How does an antibody grip a small, disulfide-stitched protein whose surface mixes acidic side chains, exposed backbone and scattered hydrophobic patches? Each of these asks for different chemistry, and a few loops must supply it all. Our target is an EGF-like domain-containing protein from Trichinella, and our binder is an antibody Fv. All structures and effects on binding here are computed, not measured.

The target sequence: MEHNETCTKNGGTIIKTEAGYFCECDDSRHGILCEKNYTFCEDHPNICQNGGKCFNAGSSYICSCTSDFQGVNCTIRK

The starting antibody: VH: QVQLVESGGGLVQPGGSLRLSCAASGFTVSNYRMSWVRQAPGKGLEWVSAIKPLKGSTYYADSVKGRFTISRDNSKNTLYLQMNSLRAEDTAVYYCARANPFSPPKTEFEVWGQGTLVTVSS VL: QSALTQPASVSGSPGQSITISCTGTSSDVILDDEVSWYQQHPGKAPKLMIYGVSKRPSGVSNRFSGSKSGNTASLTISGLQAGDEADYYCSSPARTKYKVVFGTGTKVEIK

The two are predicted to dock like this:
Amino acid sequence: MEHNETCTKNGGTIIKTEAGYFCECDDSRHGILCEKNYTFCEDHPNICQNGGKCFNAGSSYICSCTSDFQGVNCTIRK
Amino acid sequence: QVQLVESGGGLVQPGGSLRLSCAASGFTVSNYRMSWVRQAPGKGLEWVSAIKPLKGSTYYADSVKGRFTISRDNSKNTLYLQMNSLRAEDTAVYYCARANPFSPPKTEFEVWGQGTLVTVSS
Amino acid sequence: QSALTQPASVSGSPGQSITISCTGTSSDVILDDEVSWYQQHPGKAPKLMIYGVSKRPSGVSNRFSGSKSGNTASLTISGLQAGDEADYYCSSPARTKYKVVFGTGTKVEIK
């Protein structure tokens, strides 16, 4: 009961299944009751290599690379 | 009880098309995250595609995006993978899998079918 | 396309313990805290053995244990038995949480 209210309050959808109830999140949230926003950079502290800085972007991220590196994760030397 | 059975695999020429089916029993397929995972002969596992429960947002590996389409027919409790523009590199055993809905990432596959072989060769 | 790195094979004698490593790679694959391990016998579908780094599904022997340190996860099989001879794959969520990356696979051999 209280879990269902928490799920829907967080924008999740309650799904009744043969194994029980669970909370289905949209792409911007996670956690069993969708209670957490995506914190990609905090969950993956070293994803931006070679001194690059990580910024959260929805359910994904963006790396800001140093001047000597490029690529999605700053792994390619210029 | 809970079972997934793949079918529709076979021999097809490059550039051809094939539709795989995954019949589910013991649960309602639209209530779960469902995935296709493939394995080339003698090689490792590769995730291919997923469909979310209910509204059914779809996701694809880069290697198949634009060529493959995951879908389901809720009246038949069946998951599908439409494969177009097939290439030799698509040769694999294709598994359907059901994710664990009670694990936070919902990407751990707790139920698997036995697979269906797709061979792309001239 | 990207894969988590595992040794190609690991061998041990009956009753020994062995450890299989799984390491995130450079630009495309980061190992996070939602690591899973699958066992696959020849001709069979994979079976989930470990999820969430160290949790076992119901019905999986406590001889199987998982851990993670930094960008490397480990599966340890204690009391090695003939039935443990199989291929083992780790997996982790990819850049988008709903996509999955598997490891390269490790063949466990019993001498």
């Amino acid at each position: 009961m209280e879990h269902n209210e928490t799920c829907t309050k967080n924008g999740g959808t309650i799904i009744k299944t043969e194994a029980g109830y669970f909370c289905e999140c949209d792409d911007s949230r996670h956690g069993i009751l969708c209670e957490k926003n995506y914190t990609f950079c905090e969950d993956h502290p070293n994803i931006c290599q070679n001194g690059g800085k990580c910024f959260n972007a929805g359910s994904s991220y963006i790396c800001s690379c140093t001047s000597d590196f490029q690529g999605v994760n700053c792994t390619i030397r210029k | 009880q809970v079972q997934l059975v793949e079918s529709g695999g076979g021999l097809v020429q490059p550039g051809g098309s094939l539709r795989l089916s995954c019949a589910a029993s013991g649960f309602t397929v639209s209530n779960y995250r469902m995935s296709w995972v493939r394995q080339a002969p003698g090689k490792g596992l590769e995730w291919v595609s997923a469909i979310k429960p209910l509204k059914g947002s779809t996701y694809y590996a880069d290697s198949v995006k634009g060529r493959f389409t995951i879908s389901r027919d809720n009246s038949k409790n069946t998951l599908y993978l439409q494969m177009n523009s097939l290439r030799a590199e698509d040769t694999a055993v294709y598994y359907c899998a059901r994710a664990n809905p009670f694990s936070p990432p919902k990407t751990e596959f707790e139920v698997w079918g036995q697979g269906t072989l797709v061979t792309v060769s001239s | 396309q990207s894969a988590l790195t595992q040794p190609a094979s690991v061998s041990g004698s009956p009753g020994q313990s062995i450890t299989i490593s799984c390491t995130g790679t450079s630009s495309d694959v980061i190992l996070d805290d939602e690591v899973s391990w699958y066992q696959q016998h020849p001709g069979k579908a994979p079976k989930l053995m470990i999820y969430g780094v160290s949790k076992r599904p119901s019905g999986v022997s406590n001889r199987f244990s998982g851990s993670k340190s930094g960008n490397t996860a480990s599966l340890t099989i204690s009391g090695l038995q003939a039935g443990d001879e199989a291929d083992y794959y780790c997996s982790s969520p990819a850049r988008t949480k709903y996509k999955v990356v598997f490891g390269t696979g490790t063949k466990v051999e019993i001498k």

Numbering runs sequentially along each chain, not by an antibody scheme. HC and LC mark the antibody's heavy and light chains, and residues with neither label belong to the target. At the outset, the HC covers the stretch from I15 to I32, while the LC reaches Y38, H44, I47, Y61 and V72. We compare each mutant with the reference, the best design up to that point.

We begin in HC CDR3, with P to S at position 104, P to Y at position 105 and K to R at position 106. Together they are expected to help. HC S104 trades proline's packing on I32 for hydrogen bonds to H30 and the G31 backbone. HC Y105 lies against H30 and Y38, where proline had no steady contact. HC R106 gives up lysine's salt bridge to E24, but bonds to the backbone of G31 and I32 as well as C23. Exposed backbone plausibly suits these added donors, though we cannot divide the credit. This mutant becomes the reference.

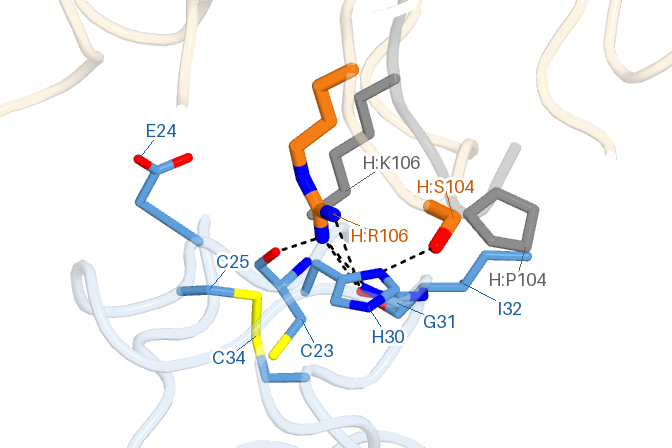
HC K to R at position 106 and P to S at position 104 near C23, E24, H30, G31 and I32, with old side chains gray, new ones orange and target residues blue. In every panel, a dashed line is a polar contact in that particular model; the text goes by what most predictions agree on, which may be fewer bonds.

In LC CDR3, K to R at position 97 is also expected to help. Both residues touch Y38 and make a backbone hydrogen bond with S59, but arginine leaves D27 and reaches F40, while LC I30 gains contact with H44. The flat guanidinium group probably suits this aromatic patch better than lysine's amine. We carry it forward.

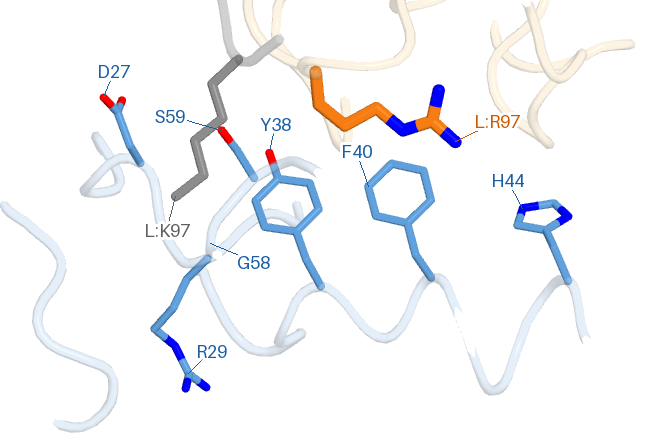
LC K to R at position 97, with D27, Y38, F40 and S59.

Next come R to G at HC position 106 and I to V at LC position 30, a pair expected to hurt badly. The complex can no longer be modelled with confidence. Glycine cannot replace arginine's bonds to the target backbone, and valine shortens a side chain that rested on H44 and I47. Either loss could matter, and the reference stands.

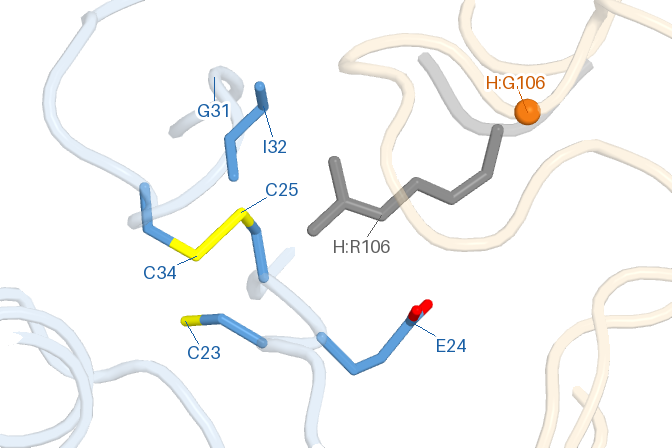
HC R to G at position 106, with C23, G31 and I32.

On its own, R to P at LC position 95 is expected to hurt. Proline keeps the backbone bond to S60, stays against Y61 and adds F40, but loses the hydrogen bond to the Y61 backbone and the contact with V72. Arginine's reach and hydrogen bonding seem worth more than that extra packing, so it stays.

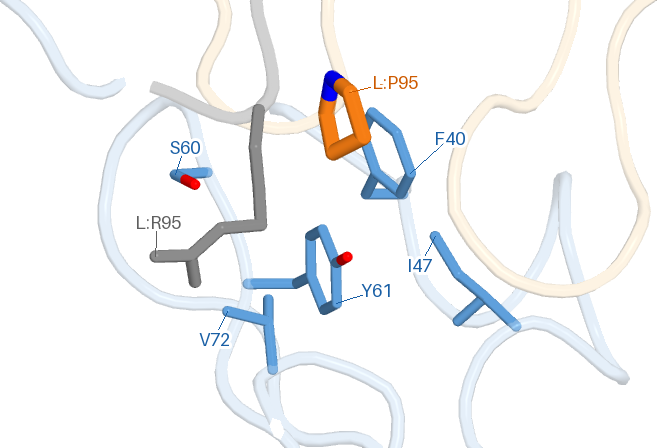
LC R to P at position 95, with F40, S60, Y61 and V72.

Now take P to A at HC position 53, Y to N at HC position 105 and R to G at LC position 97. We expect this to hurt severely. All three smaller residues only graze the surfaces their predecessors covered: I15 and E24, H30 and Y38, and the patch around Y38 and S59. HC K52 also loses its salt bridge to E24. The interface appears to loosen in several places at once, and we keep none of these.

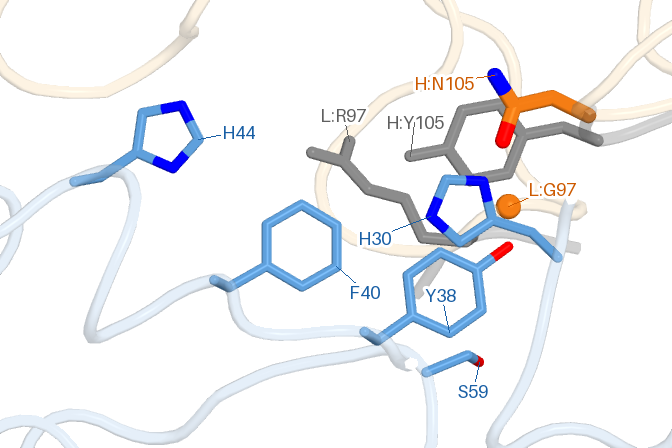
LC R to G at position 97 and HC Y to N at position 105, with H30, Y38, F40 and S59.

In HC CDR1, N to I at position 31 is expected to make little difference. Isoleucine sits against I15 and T17 just as asparagine does, and neighbouring HC Y32 loses a hydrogen bond to T17. Extra hydrophobicity brings no evident reward, so asparagine remains.

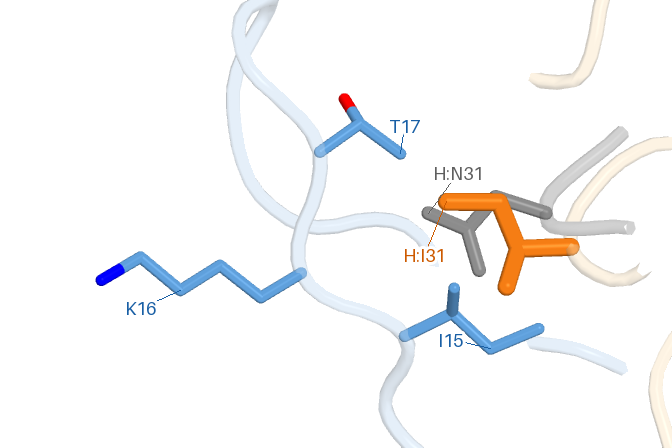
HC N to I at position 31, with I15, K16 and T17.

Combining Y to H at HC position 59 with S to N at LC position 26 should leave binding about the same. Histidine loses tyrosine's hydrogen bond to D27, and asparagine only brushes N73, to which serine made a backbone bond. These two bonds may contribute little. The reference is unchanged.

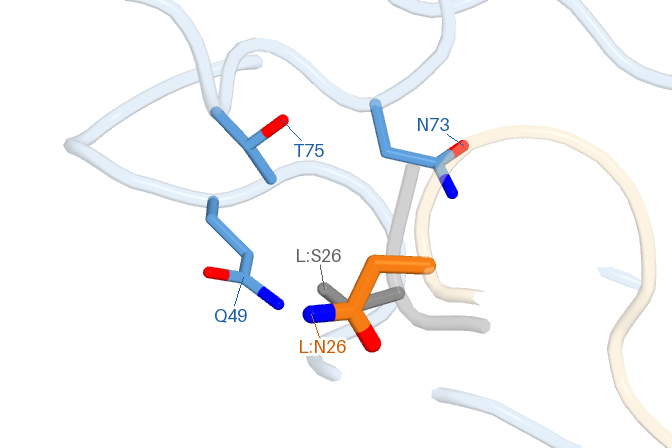
LC S to N at position 26, with Q49, N73 and T75.

Three HC substitutions follow: R to Y at position 33, F to A at position 102 and Y to H at position 105. The mutant is expected to hurt binding. The salt bridge from HC R33 to E24 becomes a neutral hydrogen bond, and alanine meets F22 with much less surface than phenylalanine offers. Histidine keeps H30 and Y38, even adding a hydrogen bond to Y38, but LC R97 shifts toward D27, losing F40 and its bond with S59. No single cause stands out, and we set all three aside.

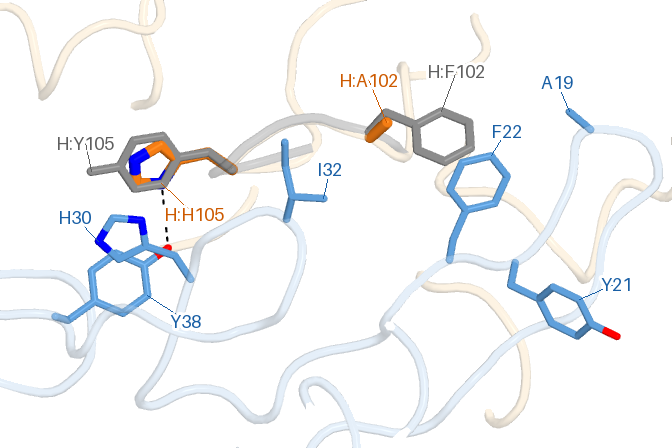
HC F to A at position 102 and Y to H at position 105, with F22, H30 and Y38.

What about K to M at HC position 52, L to S at HC position 54 and D to Y at LC position 28? They are expected to hurt greatly, and no reliable binding arrangement emerges. Methionine lacks the charge with which HC K52 bridges E24 and D27, and cannot donate its hydrogen bond to the C25 backbone. Serine removes leucine's cover over T13 and I15. LC D28 hardly meets the target, so suspicion falls on the HC pair, without proof. The reference holds.

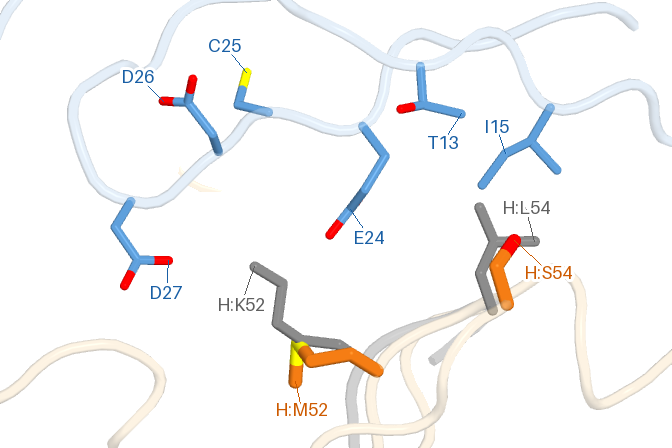
HC K to M at position 52 and L to S at position 54, with T13, I15, E24, C25 and D27.

Another mutant carries S to P at HC position 104, R to G at HC position 106 and I to M at LC position 30. It too is expected to hurt badly. The HC substitutions strip out the donors that hold the target from H30 to I32, while methionine alters the side chain facing H44 and I47. Again the modelled complex is uncertain. Both mutants with HC G106 share this fate, which points to the arginine without isolating it. We keep the reference.

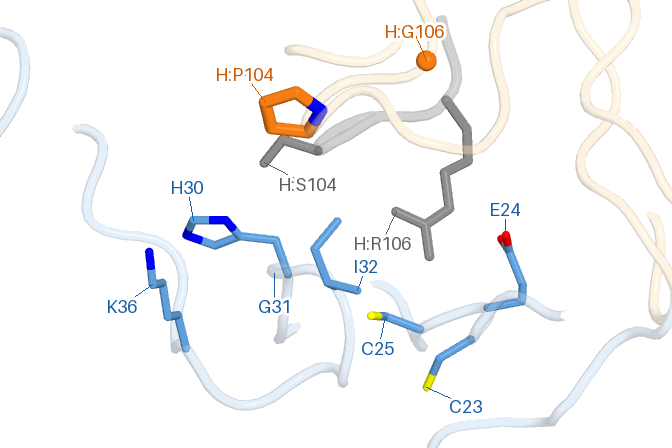
HC R to G at position 106 and S to P at position 104, with C23, H30, G31 and I32.

With L to G at HC position 54, I to V at LC position 30 and R to P at LC position 97, the prediction is that binding is hurt substantially. Glycine abandons T13 and I15, and valine loses I47 and scarcely reaches H44. Proline touches S59 but loses Y38 and F40, and it has no amide hydrogen to donate. Hydrogen bonds gained elsewhere, to K16 and D27, apparently cannot compensate, and the mutant is dropped.

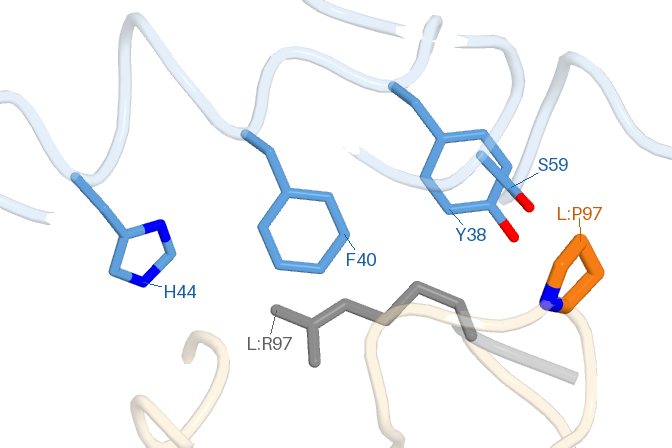
LC R to P at position 97, with Y38, F40 and S59.

We turn to S to K at HC position 57 with D to Y at LC position 28, which is expected to help. Serine had no lasting contact, whereas lysine lies against D27 and forms a salt bridge with it. LC Y28 only skims N73, but its loop changes its contacts: LC L31 takes over H44 and I47 from LC I30 and adds F40. Either the added charge or this repacking could account for the gain. Both substitutions enter the reference.

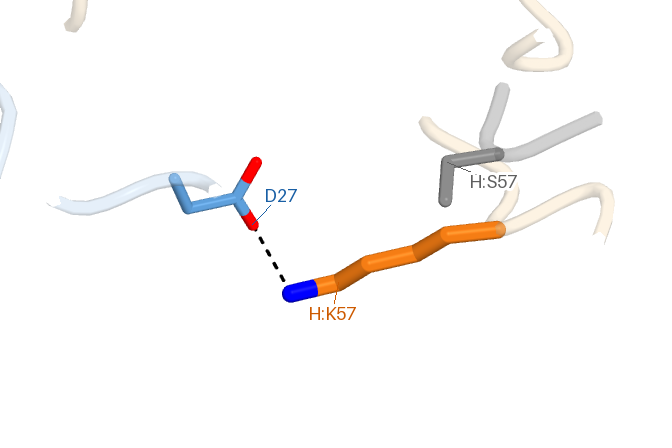
HC S to K at position 57, with D27.

Pairing Y to R at HC position 59 with R to K at LC position 95 is expected to hurt a great deal. HC R59 turns a hydrogen bond to D27 into a salt bridge, and HC R33 gains one with E24, but HC K57 loses its packing on D27. Lysine at LC position 95 still touches Y61, yet loses V72 and the bond to the Y61 backbone, much as proline did. More salt bridges evidently do not guarantee a better prediction, and we retain neither substitution.

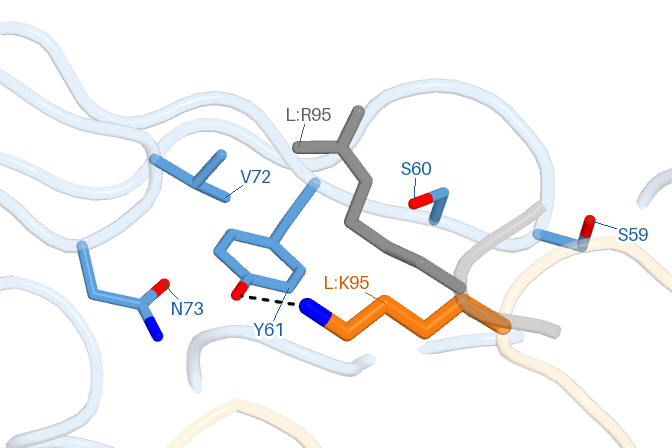
LC R to K at position 95, with S60, Y61 and V72.

Within LC CDR3, T to E at position 96 and Y to Q at position 98 are expected to help. Glutamate exchanges threonine's hydrogen bond to S60 for one to S59 and lies against both serines, and LC R97 now rests on S59 too. Glutamine makes only glancing contacts, where tyrosine leaned on S59. A closer fit around the serines is a plausible reason, though neither substitution is tested alone. This is our new reference.

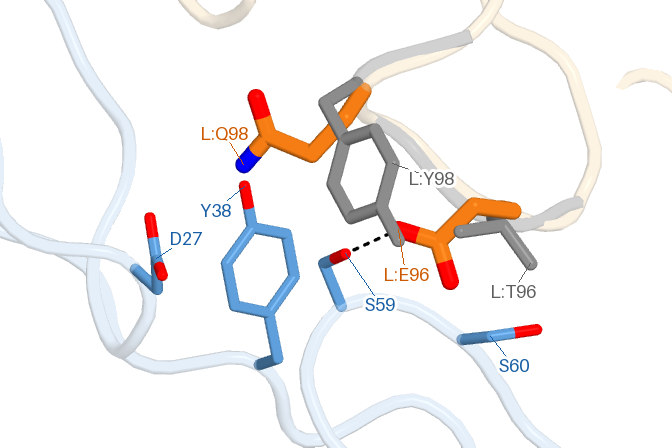
LC T to E at position 96 and Y to Q at position 98, with D27, Y38, S59 and S60.

For L to Y at LC position 31 with R to L at LC position 97, we expect binding to be hurt sharply. Tyrosine keeps F40 and H44 and adds hydrogen bonds to D43 and the T39 backbone, but loses I47. Leucine preserves all of arginine's partners, though without its charge, and LC E96 lets go of S59. These shifts do not readily explain so large a drop. The reference stays.

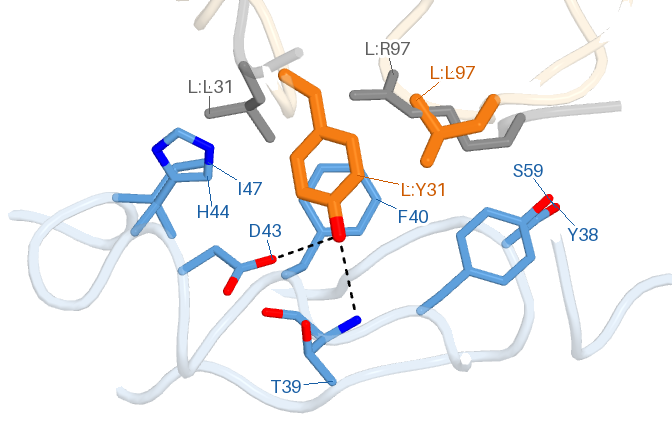
LC L to Y at position 31 and R to L at position 97, with Y38, F40, D43, H44, I47 and S59.

The best design overall is therefore the reference we reach on adding LC E96 and LC Q98. It also carries HC K57, HC S104, HC Y105, HC R106, LC Y28 and LC R97. Its interface is modelled with confidence, and it is predicted to bind far better than the starting antibody.

Its sequence: VH: QVQLVESGGGLVQPGGSLRLSCAASGFTVSNYRMSWVRQAPGKGLEWVSAIKPLKGKTYYADSVKGRFTISRDNSKNTLYLQMNSLRAEDTAVYYCARANPFSSYRTEFEVWGQGTLVTVSS VL: QSALTQPASVSGSPGQSITISCTGTSSYVILDDEVSWYQQHPGKAPKLMIYGVSKRPSGVSNRFSGSKSGNTASLTISGLQAGDEADYYCSSPARERQKVVFGTGTKVEIK

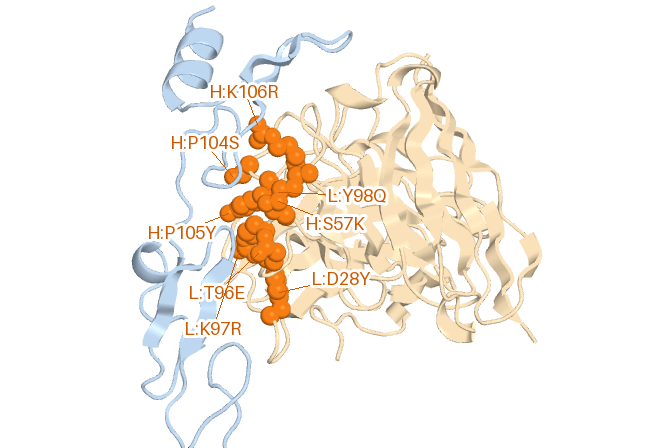
The final complex, with the target pale blue, the antibody pale orange and the side chains that differ from the start as orange spheres.

So what does this target want? The predictions favor positive charge at E24 and D27, from HC K52 and HC K57, and hydrogen-bond donors at HC positions 104 and 106, serine and arginine, for the exposed backbone at C23, G31 and I32. They favor nonpolar cover from HC P53 and HC L54 over I15, from HC F102 on F22 and from LC L31 across F40, H44 and I47, with an aromatic ring at HC position 105 against H30 and Y38. Much of this rests on grouped substitutions. The cleanest evidence is for two arginines beside aromatic residues, LC R95 at Y61 and LC R97 at Y38 and F40. Between them, LC E96 supplies a polar partner for S59.

The predictions argue against shrinking these contact residues, putting proline at LC positions 95 or 97, and treating lysine as interchangeable with arginine. They also warn against accepting a new hydrogen bond or salt bridge without checking what its neighbours lose.